The starting design was a nanobody aimed at a DUF4913 domain-containing protein from Actinomycetes.

Target: MTGTEPTDEEPEFFFADVFVFVSDYLAQMIRRRVNGASATWCPQWWEHPEAGARLSALWLAWEHLRKDPALGMSTWWLHHADPHLRVLMDADSGPFAACSPKDGHTAYPFDPLPVAPRPS

Starting nanobody: QVQLVESGGGLVQAGGSLRLSCAASGSTSGIALMGWYRQAPGKQRDFLAVIYRSGKTDYADSVKGRFTISRDNAKNTAYLQMNSLKVEDTAVYYCAAVDLSGGFNMYWGQGTQVTVSS

Backbone model:
Amino acid sequence: MTGTEPTDEEPEFFFADVFVFVSDYLAQMIRRRVNGASATWCPQWWEHPEAGARLSALWLAWEHLRKDPALGMSTWWLHHADPHLRVLMDADSGPFAACSPKDGHTAYPFDPLPVAPRPS
Amino acid sequence: QVQLVESGGGLVQAGGSLRLSCAASGSTSGIALMGWYRQAPGKQRDFLAVIYRSGKTDYADSVKGRFTISRDNAKNTAYLQMNSLKVEDTAVYYCAAVDLSGGFNMYWGQGTQVTVSS
């Protein structure tokens, strides 16, 4: 941020932040079976650090790729949305595995990955 | 780095009202969401309300109509107005914020006790 200089008038984001992107676009567009054998979702997705990071990345990729009218959205779906959603919505191994659209968010269902202490 | 400090908790009679405040300090320009949660002894922390930078709000069904979240973006402060309090509202109330600077970071306050007596 320090030392960043705006040089041109650039269009800002179409969605103001990742929360608007998810609520007004992604969640409205995704209509799939959840709470089935293979997929789930958490209405309080922001409480999952991995989900926050992935959905933020997905939103920013969308903001960039929407500018290419020929391949942008196809690329966004195949290379960004599908892989992130596959991980997030996996009911067995994903970050939302203890959550569901009906029952909501389960706080802190999984431990952080273990990390050995760094040598000093 | 964001620090959150809740205030306004205390003892109140059933049917009464209480207003909680959550002041954010530190690097606050990236805060996009502020929210309120509560945790009663032996229970999971419950979502109550969130407010986005835009002013849009969402509430848990259990508190709709009784609780109102609001936000002063200039002060980086969120408020929870709690009306028609019930004994069941007794809990530690936590403020949370999501900061989008440098990625996606969620911060929690230390909590403030609310006790509703009959």

All three binder CDR loops gathered around the target's F19 and W46, covering them with largely hydrophobic side chains. F104 in CDR3 reached further, to the target's V18, W45 and G52, while framework residue Y37 hydrogen-bonded to target W46 and E47. Numbering runs sequentially along each chain, not by an antibody scheme.

Every structure and binding effect here came from computation, not experiment. Each candidate was compared with the reference, the best design up to that point.

## Candidate 1

Three binder residues changed: L to F at position 33, V to K at 98 and F to Y at 104. All had touched target F19 and W46. Should these substitutions be adopted, the target is predicted to be held far more weakly. No reliable pose emerged. Burying lysine's charge against aromatic rings may have been costly, though no single substitution could be blamed.

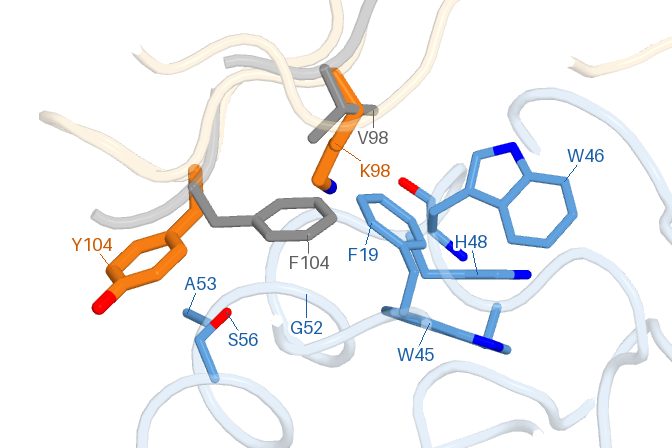
F104Y and V98K near target F19, W45 and W46, overlaid on the reference pose, with old side chains gray, new ones orange and target residues blue. Each close-up shows one of several predicted models, with close polar atoms joined by dashes; the text follows the consensus of the predictions, so the two can differ.

## Candidate 2

Next came L to T at position 33, Y to L at 52 and L to M at 100. The first two had contacted target F19, and the third D17 and V18. In silico, affinity declined sharply. The binder found no convincing placement, perhaps because smaller side chains left F19 poorly covered.

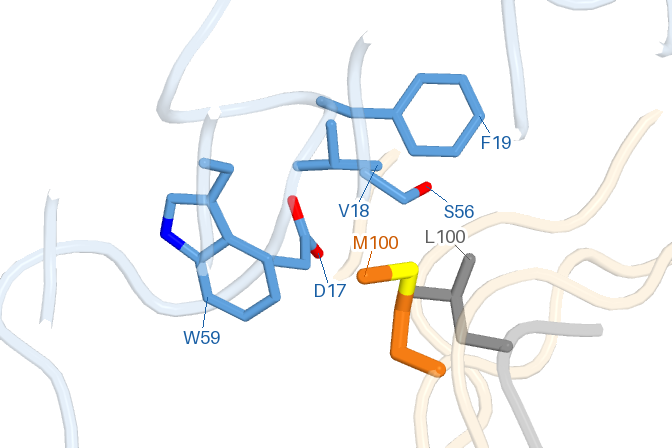
L100M beside target D17, V18 and W59.

## Candidate 3

This candidate changed Y to K at position 52, beside target F19, and L to Y at 100, beside D17 and V18. Together they greatly weakened the predicted interaction. With no trustworthy pose, the cause remained unclear.

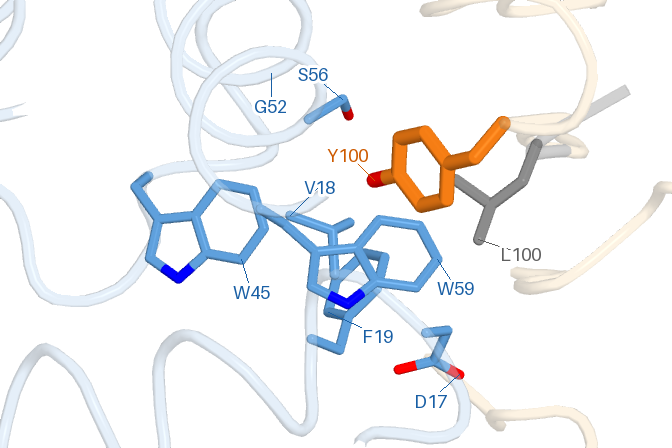
L100Y among target D17, V18, F19 and W59.

## Candidate 4

R to S at position 53 replaced a CDR2 residue with no steady target contact. Think of it as neutral for predicted binding. The serine only grazed target D17, and binder F104 lost touch with V18. Position 53 seemed peripheral, and the reference stayed.

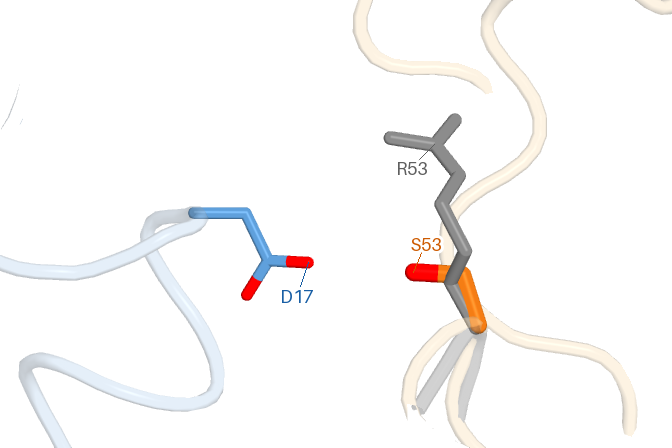
R53S next to target D17.

## Candidate 5

M to K at position 106 replaced a side chain resting on target W46 and E47. For modelled binding, this was harmful. The lysine formed a salt bridge with E47, but methionine's packing disappeared, along with binder Y37's hydrogen bond to W46 and F104's contact with V18. The charge pair apparently could not repay those losses.

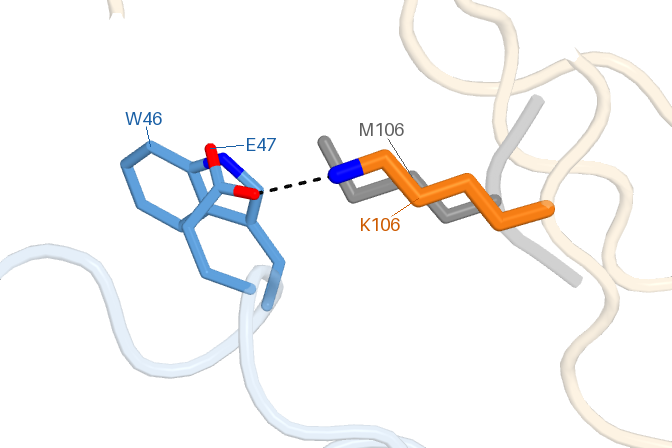
M106K with target W46 and E47.

## Candidate 6

The substitutions were G to R at position 30, Y to E at 52 and D to F at 58. Of the old residues, only Y52 had steadily touched the target, at F19. The trio probably left the binder holding on more tightly, by the prediction, and became the reference.

F58 now lay against target Q44 and W46, plausibly extending the hydrophobic cover. E52 still touched F19, despite sitting near the like-charged D17, and R30 made no lasting contact. Binder G103 and F104 both picked up target S56, while binder Q44 left target A107. F58 was the likeliest contributor, but was not tested alone.

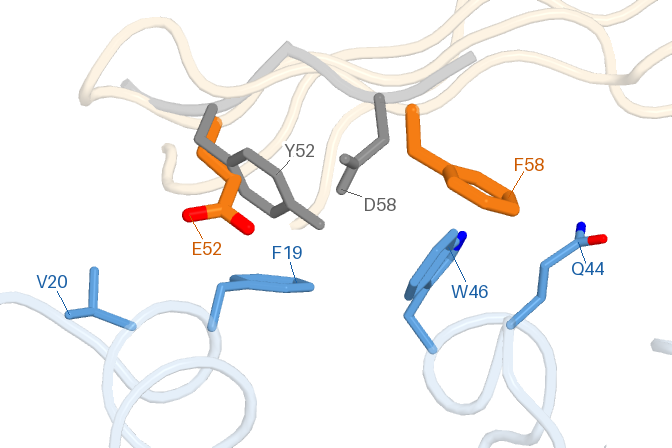
Y52E and D58F near target F19, Q44 and W46.

## Candidate 7

This candidate combined V to L at position 50, L to D at 100 and F to S at 104. V50 had touched target W46, L100 had touched D17 and V18, and F104 had spanned the hydrophobic patch. With these adopted, the expected grip would be far weaker. No dependable pose remained. Serine probably left a cavity, and aspartate may have repelled D17.

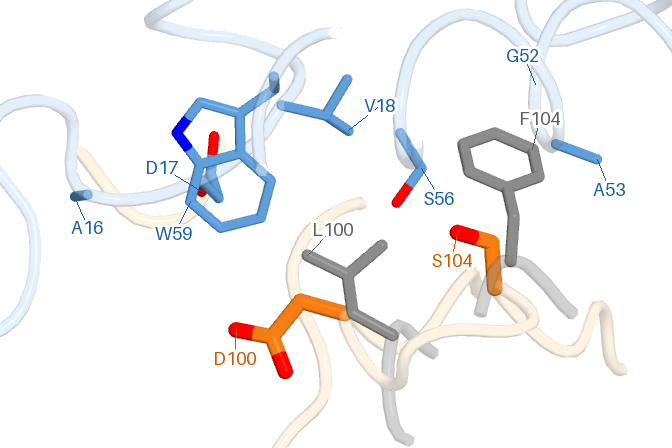
F104S and L100D overlaid on the reference pose near target D17, V18 and G52.

## Candidate 8

K to S at position 56 replaced a lysine that hydrogen-bonded to target S23 and paired with D24. F to D at 58 replaced the ring against target Q44 and W46. Computed affinity fell steeply, and the placement became uncertain. Restoring the original aspartate may have uncovered W46, but the loss of lysine's polar contacts could also have mattered.

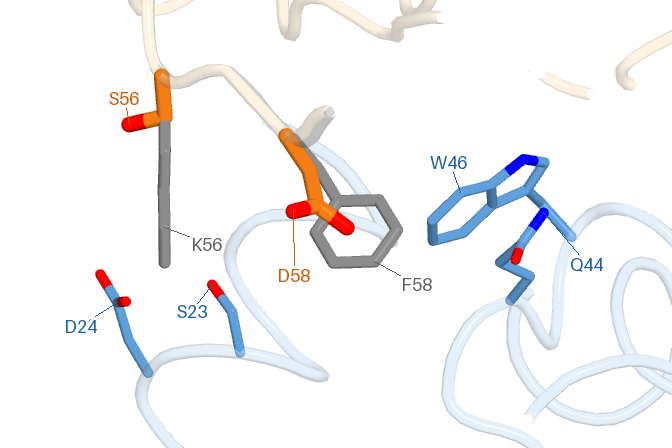
F58D and K56S overlaid on the reference pose, with target S23, D24, Q44 and W46.

## Candidate 9

V to I at position 98 enlarged a residue that, in the current reference, touched only target F19. It strengthened the predicted interaction and was carried forward. Isoleucine reached both F19 and W46, and binder R45 gained a backbone hydrogen bond to target Y108. One extra carbon probably filled space between the rings while preserving valine's branched, nonpolar character.

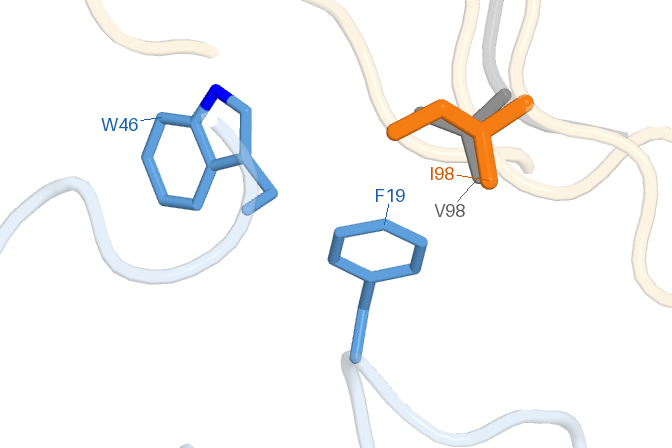
V98I with target F19 and W46.

## Candidate 10

F to Y at position 104 added a hydroxyl to the ring contacting target V18, F19, W45, W46, G52 and S56. This was a large downgrade to modelled binding.

The tyrosine left those packing partners, hydrogen-bonding to W46's backbone and leaning on target P49. Binder L100 shifted toward F19, W45 and G52, while I98 lost F19 and G103 lost its hydrogen bond to S56. The pocket apparently had no place for a hydroxyl, and the new bond was poor compensation for a rearranged loop.

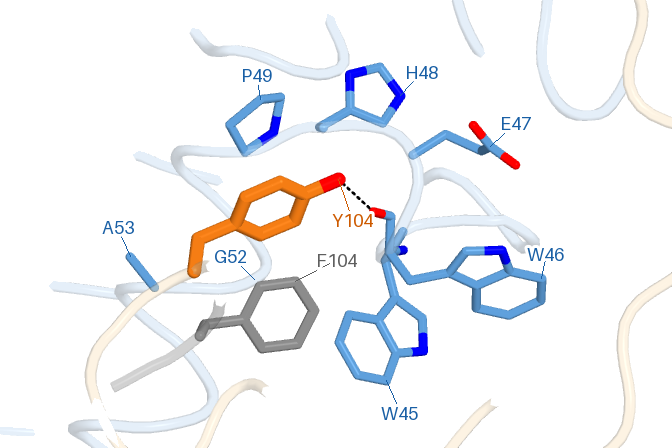
F104Y near target W45, W46, P49 and G52.

## Candidate 11

Here the changes were A to S at position 32, V to P at 50 and F to L at 58. A32 had touched target D17 and F19, and the other two W46. For predicted binding, the combination was very harmful. No clear pose survived. Proline may have distorted the binder's strand, though the other substitutions also altered packing residues.

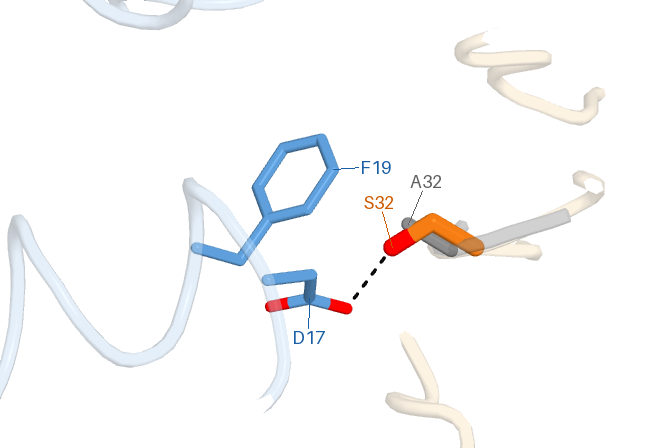
A32S beside target D17 and F19.

## Candidate 12

D to S at position 99 came with M to K at 106. Neither old residue steadily contacted the target in this reference. The pair left the binder with a tighter predicted hold, and both were kept.

K106 formed a salt bridge with target E47, while S99 stayed out of contact. Unlike in candidate 5, methionine had no packing to surrender, which may explain the reversal. Removing D99's negative charge near an acidic surface could also have helped.

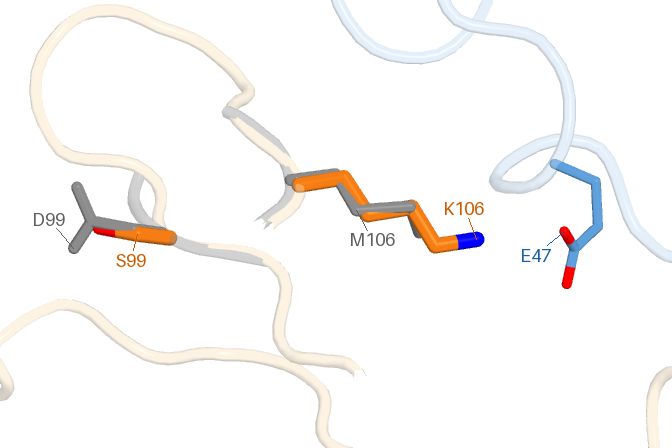
M106K and D99S with target E47.

## Candidate 13

V to F at position 50, against target W46, accompanied F to M at 104, in the hydrophobic pocket. If adopted, they would be expected to loosen the hold greatly. F50 still touched W46, but M104 lost V18, W46 and S56, and binder F58 lost target Q44. Methionine seemed a poor stand-in for a flat ring, and F50 may have crowded its neighbours.

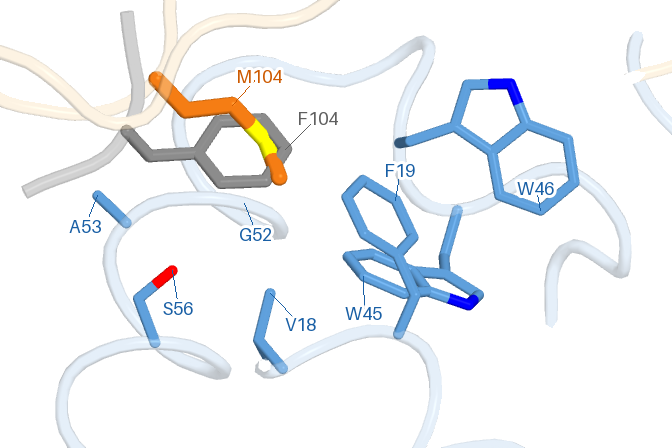
F104M among target V18, F19, W45 and W46.

## Candidate 14

L to R at position 33 replaced a contact with target F19 and W46, while R to H at 53 replaced a faint one with D17. In silico, affinity dropped far below the reference's. R33 still lay against both rings, and H53 made no steady contact. Since position 53 had tolerated serine, the likelier cost was arginine's charge in a hydrophobic spot.

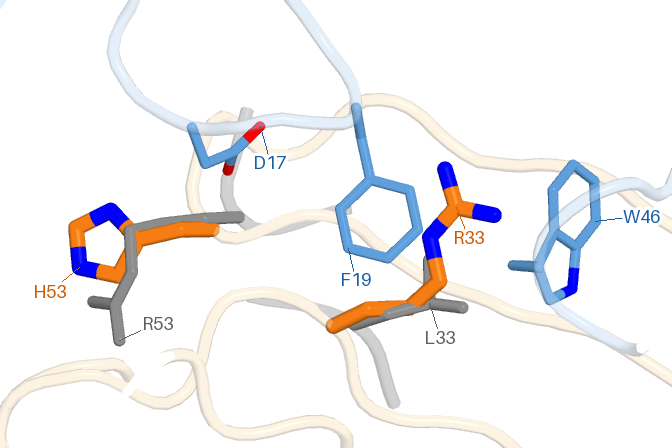
L33R and R53H near target D17, F19 and W46.

## Candidate 15

This candidate changed L to F at position 33, I to R at 98 and F to S at 104, all contacts of target F19 and W46. The predicted interaction weakened severely, leaving no credible pose. Added bulk, a buried charge and a missing ring could each have disrupted the core.

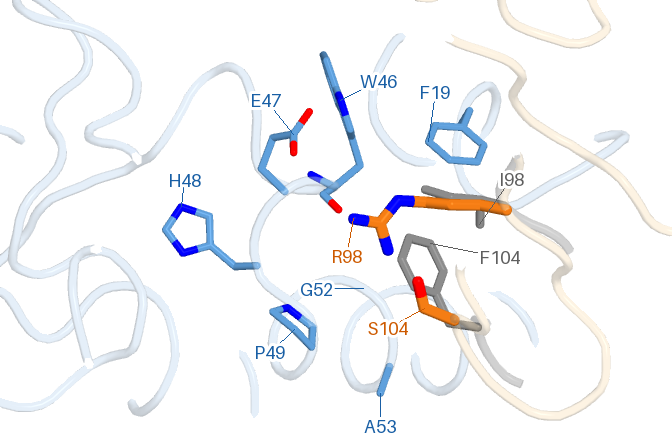
F104S and I98R overlaid on the reference pose, with target F19, W46 and G52.

## Candidate 16

K to R at position 106 replaced the salt-bridge partner of target E47. It was essentially neutral for computed binding. Arginine kept the bridge and added a hydrogen bond to target W46's backbone, suggesting that the positive charge mattered more than its shape. Lysine stayed.

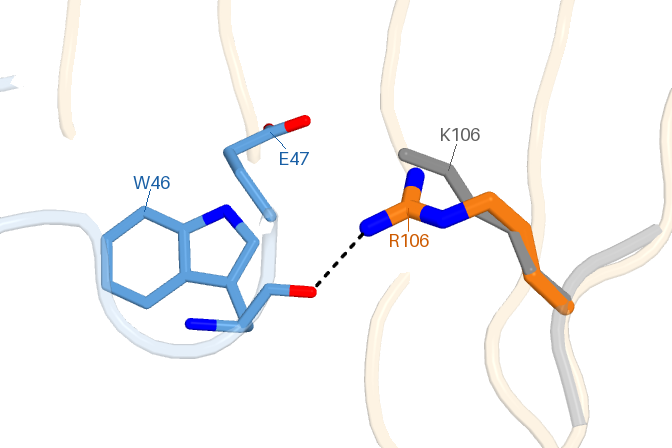
K106R with target W46 and E47.

## The resulting design

Candidate 12 was the best overall, carrying G30R, Y52E, D58F, V98I, D99S and M106K. It was predicted to bind far better than the start, with a confidently modelled interface.

Final nanobody: QVQLVESGGGLVQAGGSLRLSCAASGSTSRIALMGWYRQAPGKQRDFLAVIERSGKTFYADSVKGRFTISRDNAKNTAYLQMNSLKVEDTAVYYCAAISLSGGFNKYWGQGTQVTVSS

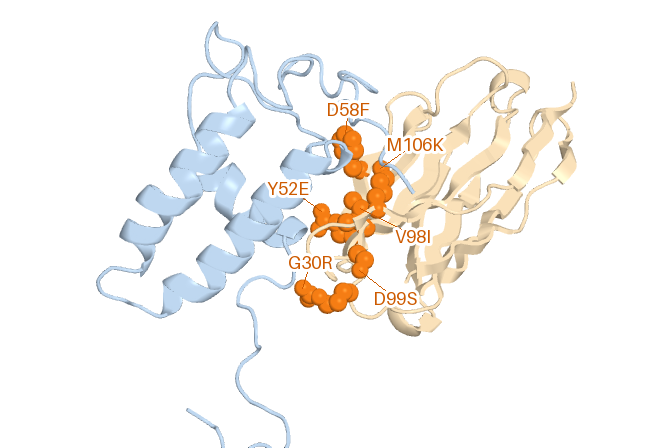
The final complex, with the target pale blue, the binder pale orange and side chains differing from the start as orange spheres.

The predictions favored a snug nonpolar cover over target F19 and W46: leucine at binder position 33, valine at 50, phenylalanine at 58 and isoleucine at 98, flanked by A32 and L100. Position 104 wanted phenylalanine, where even an added hydroxyl was costly. The evidence for 98 and 104 was strongest, because each was changed alone.

At the edge, target E47 suited binder Y37 and either lysine or arginine at 106, provided no packing was sacrificed. The predictions argued against charges at 33 or 98, shrinking 104, and trading hydrophobic contact for a lone hydrogen bond or salt bridge.